# Minibinder variants against a STAS/SEC14 domain-containing protein

The target was a STAS/SEC14 domain-containing protein.

Target sequence: MIALIEGLPPGTLGFRAHGQVTAEDYENIVVPDVEAAFALNRKLRLLYVTADDFTGFDPGAMWDDAKLSLRHFSGWDRVALVTDVVWLRGTAMAFSFAIPAQFRLFHGADIEEATRWITAP

Starting binder sequence: NKLIKAAKALIRLYKGGRDNATPEVIQYAKGSLIILVLLVLKDKGNVKDFDDDEGNEELRKYKKIFKRKNMPLEEYIKIAEEILKELEQ

All structures and binding effects described here were computed, and however plausible, none was measured.

## A6->E + Y28->F

The predicted binding call for A6->E + Y28->F was a gain over the starting design, and this variant became the parent. On binder helix 1, A6 had touched only target F95, whereas the longer glutamate also reached A94 and F97. On helix 2, Y28 had rested against target V85 and W87, while phenylalanine lay against G90 and T91. Shedding the hydroxyl may have suited this largely nonpolar patch, though neither replacement was tested alone. Binder Q27 also gained a hydrogen bond to the backbone of target T55.

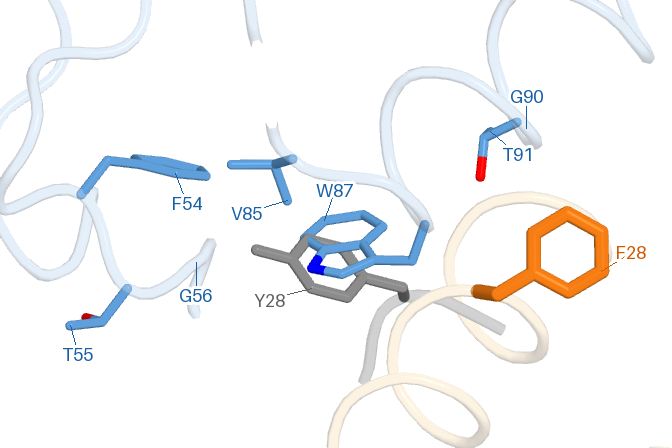
Y28->F near target V85, W87, G90 and T91, with the old side chain in gray, the new one in orange and target residues in blue. Throughout, dashed lines are the polar contacts of just the one model drawn; only those that persist from model to model count as bonds in the text.

## K67->F

K67->F made the binder stickier toward the target in the model, and it was carried forward. The lysine, on binder helix 3, had only grazed target P59. Phenylalanine settled against P59, G60 and W63. Proline, glycine and tryptophan offer a flat ring plenty of nonpolar surface and a lysine no opposite charge, which probably explained the gain.

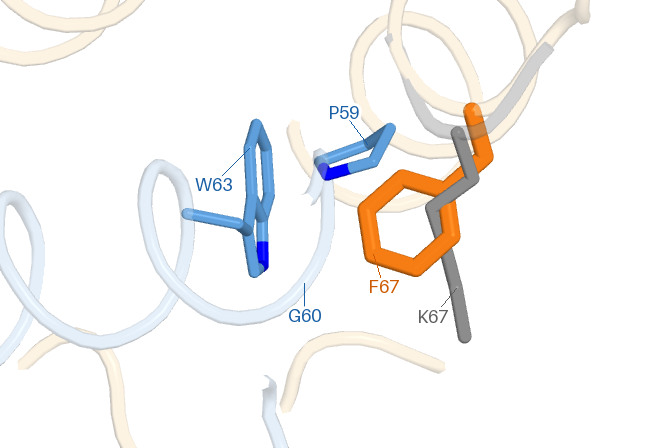
K67->F beside target P59, G60 and W63.

## D53->E

Relative to the parent, D53->E did not appreciably alter the predicted association, and the parent stayed. Binder D53, in a loop, had formed a hydrogen bond to target W63 and a salt bridge with target K67. Glutamate kept both, although it no longer nestled against those side chains. The carboxylate therefore seemed to matter more than the length of its tether.

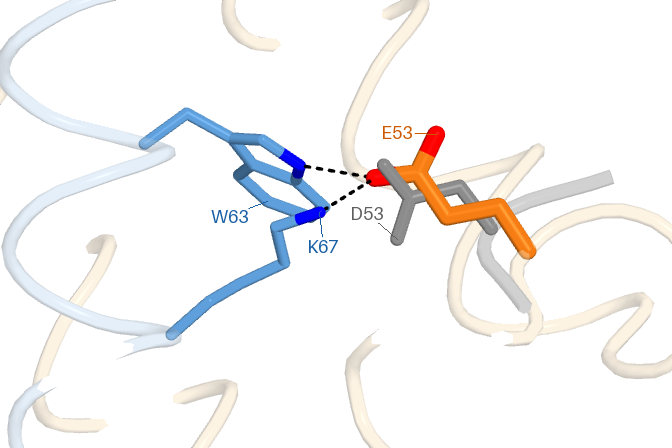
D53->E beside target W63 and K67.

## E6->S + I35->T + K42->R + D43->E

With E6->S + I35->T + K42->R + D43->E, the modelled complex strengthened, and this variant became the parent. Binder E6 had lain against target A94 and F97, while serine formed a hydrogen bond to the A94 backbone and touched F95. On helix 2, T35 kept the isoleucine's contact with target F95, and R42 kept the lysine's with F73. E43 just reached F73, where aspartate had made no steady contact.

Binder A9 and L10 also gained contact with target A94, and L10 with T91. A smaller residue at position 6 may have let helix 1 sit closer, but the gain could not be assigned to any one replacement.

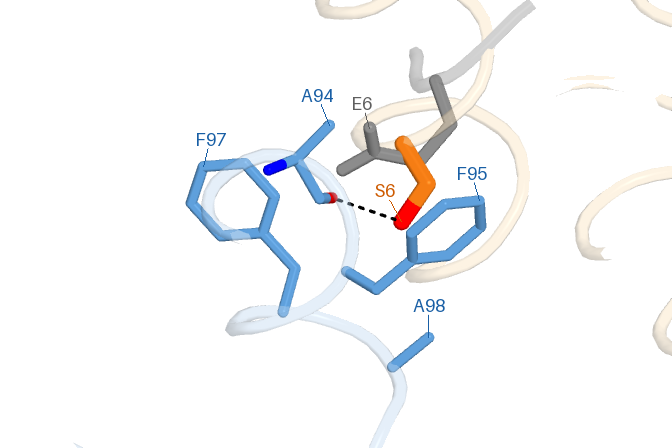
E6->S beside target A94, F95, F97 and A98.

## L36->V

In the L36->V variant, the binder's predicted hold on the target was weaker, and the parent was kept. Both residues touched target F95 from helix 2, but valine is shorter and branches nearer the backbone. On helix 1, binder S6 lost target F95 and L13 lost W87 and T91, despite new hydrogen bonds from S6 and Y14. Leucine's reach may have helped seat both helices around F95.

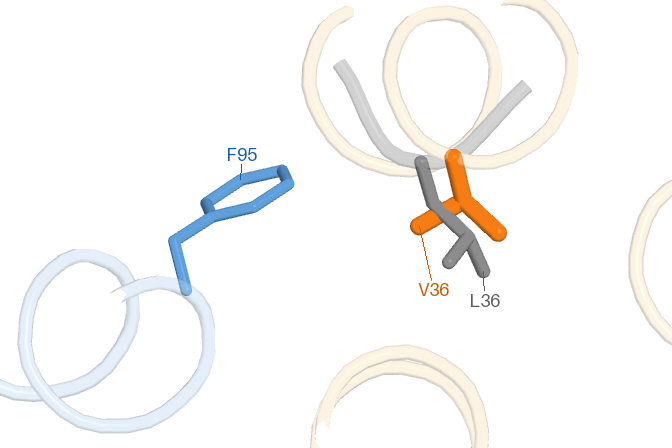
L36->V beside target F95.

## L59->K

The computed call for L59->K was a large loss, so the parent stood. Binder L59, on helix 3, had leaned on target W63, and lysine still did. That contact alone did not explain the result. The likely cost was a positive charge in a nonpolar site close to target K67, with which binder L38 also lost contact.

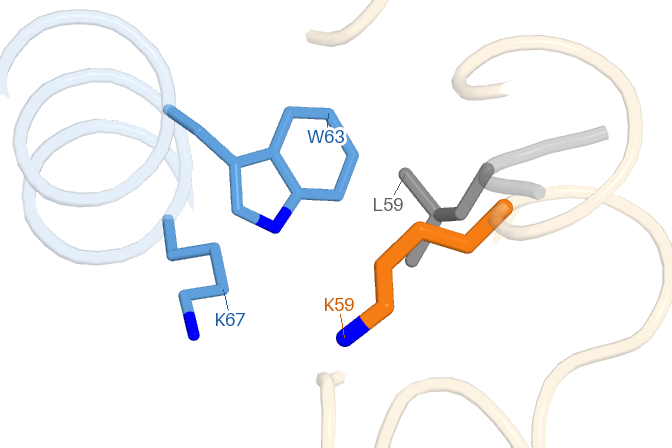
L59->K near target W63 and K67.

## L3->A + L10->M + E43->Q + D51->L

L3->A + L10->M + E43->Q + D51->L left the binder far less sticky in the model and was not adopted. Binder positions 3 and 43 remained marginal, brushing target A98 and F73 respectively. M10 kept the leucine's contacts with target T91, A94 and F95. In the loop, L51 lay against target R71, which D51 had only skimmed, but gave up a complementary charge. Binder S6, A9 and L13 each lost a contact, suggesting a looser helix 1, although the replacement responsible was unclear.

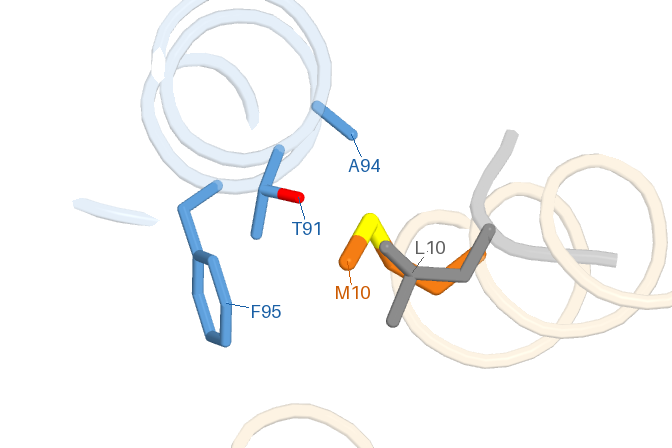
L10->M beside target T91, A94 and F95.

## S32->T + F67->L

Against the parent, S32->T + F67->L greatly weakened the predicted association and was dropped. Binder S32, on helix 2, had sat against target T91, yet the bulkier threonine hardly met it. L67 kept target W63 but lost the P59 and G60 contacts of phenylalanine. This fitted the idea that position 67 needed a broad ring, although S32->T may have shared the blame.

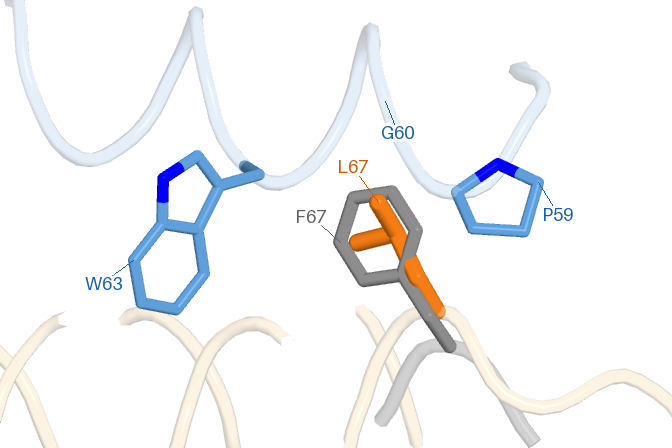
F67->L beside target P59, G60 and W63.

## S6->V + L38->W

After S6->V + L38->W, the modelled complex stayed about as strong as before, and the parent remained. Binder V6 exchanged the serine's hydrogen bond for nonpolar contact with target A94 and still touched F95. On helix 2, W38 kept the leucine's contacts with target W63, A66 and K67 and added L70, while binder F50 lost K67. Either both sites were tolerant or the effects cancelled.

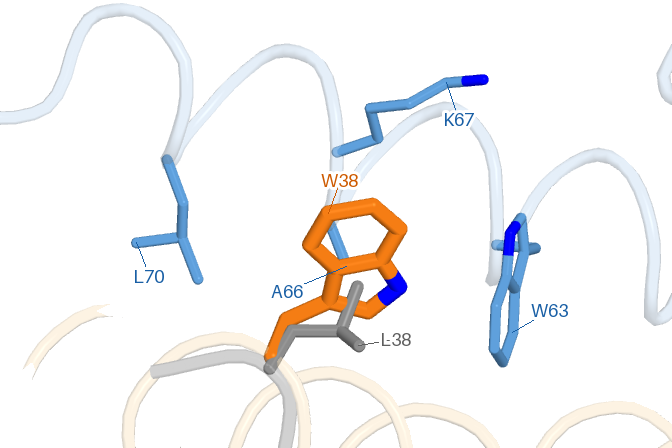
L38->W beside target W63, A66, K67 and L70.

## R42->K

In the R42->K variant, the predicted hold was essentially unchanged, so arginine stayed. Binder R42 had rested on target F73, and lysine touched both F73 and L70. Either long, basic side chain apparently served, which suggested that the earlier K42->R had contributed little by itself.

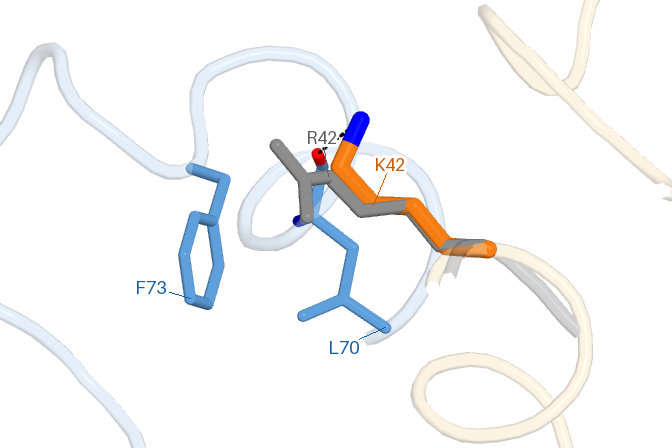
R42->K beside target L70 and F73.

## L10->M + D53->I

The predicted call for L10->M + D53->I was a loss, and neither replacement was kept. Binder M10 retained target F95 but this time lost T91 and A94. Isoleucine at 53 made no steady contact, forfeiting the hydrogen bond to target W63 and the salt bridge with K67. Binder D51 formed its own bridge to K67, perhaps softening the loss. Either replacement could have been costly.

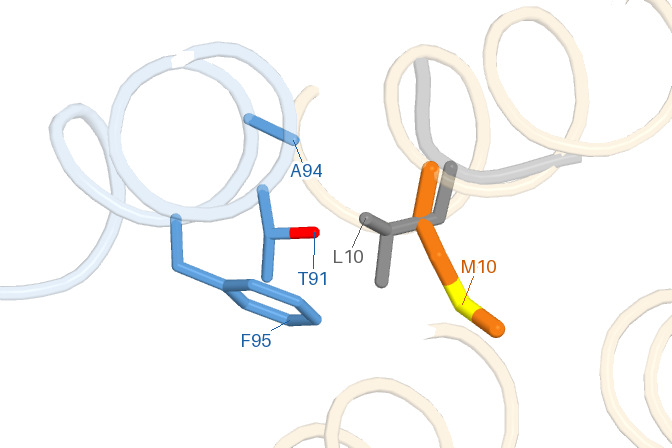
L10->M near target T91, A94 and F95.

## L59->G

L59->G rendered the binder much less sticky in the prediction, leaving the parent in place. Without a side chain, binder position 59 scarcely reached target W63, and glycine may also have destabilized helix 3. Together with the lysine result, this suggested that the site needed bulk that was also nonpolar.

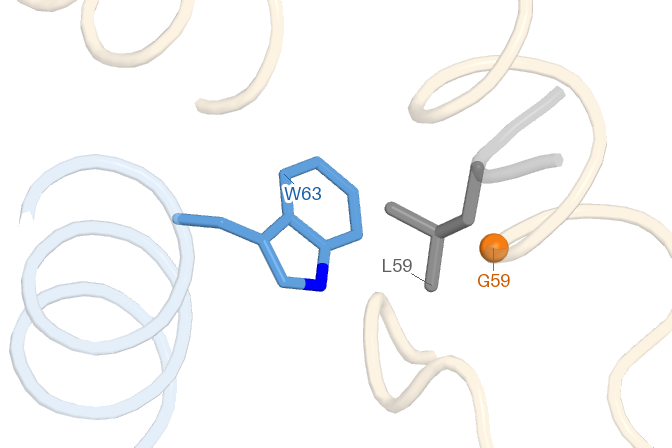
L59->G beside target W63.

## D53->Y + Y62->I

Compared with the parent, D53->Y + Y62->I sharply weakened the modelled association and was set aside. Binder Y53 lost the hydrogen bond to target W63 and the salt bridge with K67, which it now only brushed. On helix 3, I62 still touched target W63, though it lacked the tyrosine's ring. Both variants that removed the acid at 53 had fared worse while glutamate was tolerated, pointing to a role for the charge, though both carried another replacement.

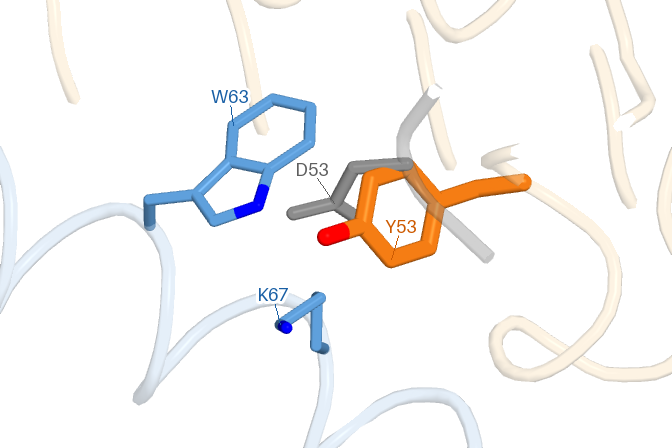
D53->Y near target W63 and K67.

## L13->H + S32->H

Owing to L13->H + S32->H, the predicted complex weakened greatly, and the parent was retained. Binder L13, on helix 1, had spanned target W87, G90 and T91, and histidine lost T91. H32 kept the serine's contact with target T91, added a hydrogen bond to it and reached F95. Those additions did not rescue the variant, possibly because polar rings were costly to bury here. Binder Q27 also lost its hydrogen bond to the target T55 backbone.

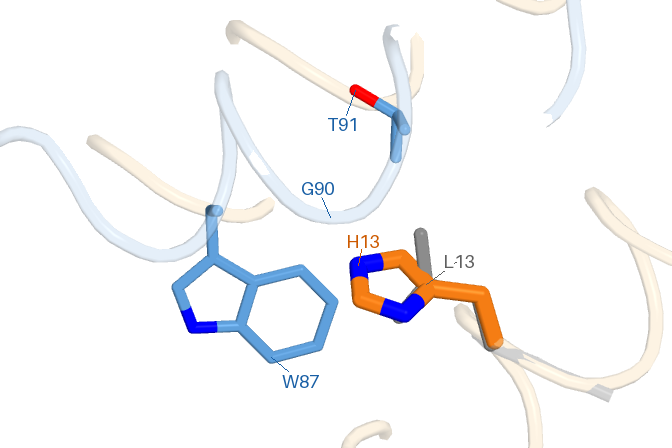
L13->H beside target W87, G90 and T91.

## L10->Y + L13->F + K30->L + L59->H

In the L10->Y + L13->F + K30->L + L59->H variant, the computed hold was far weaker, and nothing was carried forward. Binder Y10 kept target A94 but lost T91 and F95, while F13 lost G90 and T91 and only grazed W87. The rings may have been too bulky for the space the leucines had filled. L30 preserved the lysine's contacts with target P59 and M62. H59 still met target W63 but made that site more polar. Their separate effects were unresolved.

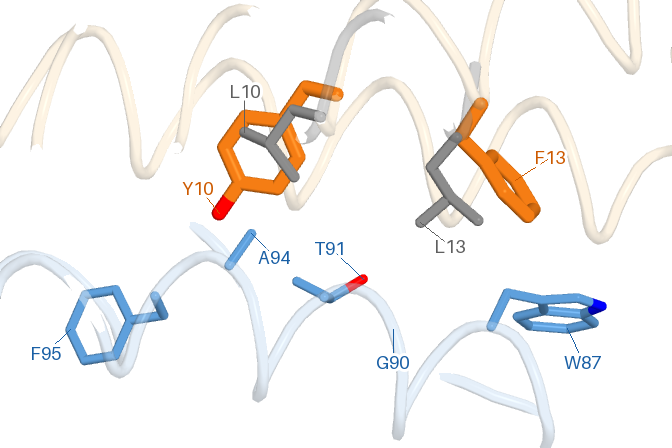
L10->Y + L13->F near target W87, G90, T91, A94 and F95.

## K5->R + E24->K + L36->T + F67->Y

The modelled call for K5->R + E24->K + L36->T + F67->Y was a large loss, and the parent stood. Binder R5 lost the lysine's slight contact with target F97, and K24 lost the glutamate's with V85 and W87. T36, short and branched like the earlier valine, hardly reached target F95. Y67 kept target G60 and W63 but lost P59. The thinner contacts at 36 and 67 were plausible causes, but neither was isolated.

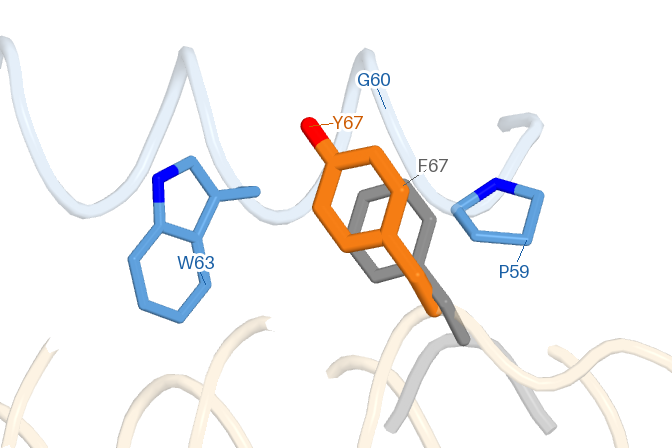
F67->Y beside target P59, G60 and W63.

## What the target wanted from a binder

The best design was the fourth variant, which differed from the start by A6->S + Y28->F + I35->T + K42->R + D43->E + K67->F. It was predicted to bind far better than the starting design, with a confidently modelled interface.

Final binder sequence: NKLIKSAKALIRLYKGGRDNATPEVIQFAKGSLITLVLLVLREKGNVKDFDDDEGNEELRKYKKIFFRKNMPLEEYIKIAEEILKELEQ

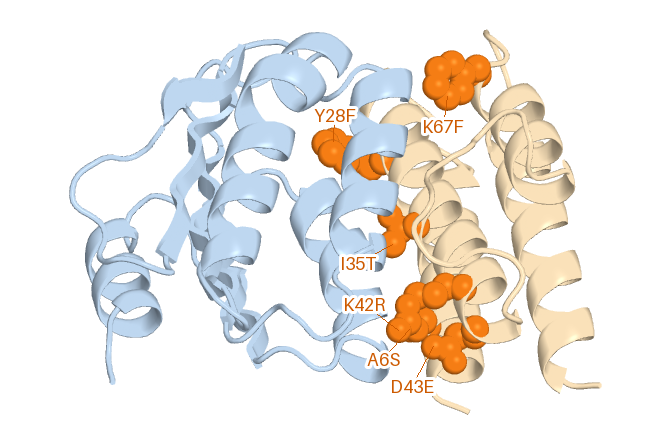
The whole final complex, with the target in pale blue, the binder in pale orange and side chains that differ from the start as orange spheres.

The predictions favored close nonpolar cover of two target patches. Around target W63, the clearest preferences were binder L59 and F67, the latter also spanning P59 and G60. Binder I34, L38, Y62 and K63 completed that cluster, and an acid at 53, either aspartate or glutamate, linked target W63 and K67.

Along the target stretch from W87 to F95, the predictions favored leucine at binder position 36 and, on evidence from combined replacements, leucines at 10 and 13, a small serine at 32 and phenylalanine at 28. In the final model, binder F28 lay among target F57, V85, W87 and L88. At the edges, binder Q27 formed hydrogen bonds to the target backbone at T55 and F57, and L39 covered L70, F73 and F95. Binder position 42 accepted lysine or arginine, and 6 and 38 also appeared tolerant.

The predictions argued against lysine or glycine at binder position 59 and a shorter branched residue at 36. Less directly, they disfavored removing the acid at 53, placing rings at 10, 13 or 32, and exchanging F67 for leucine or tyrosine.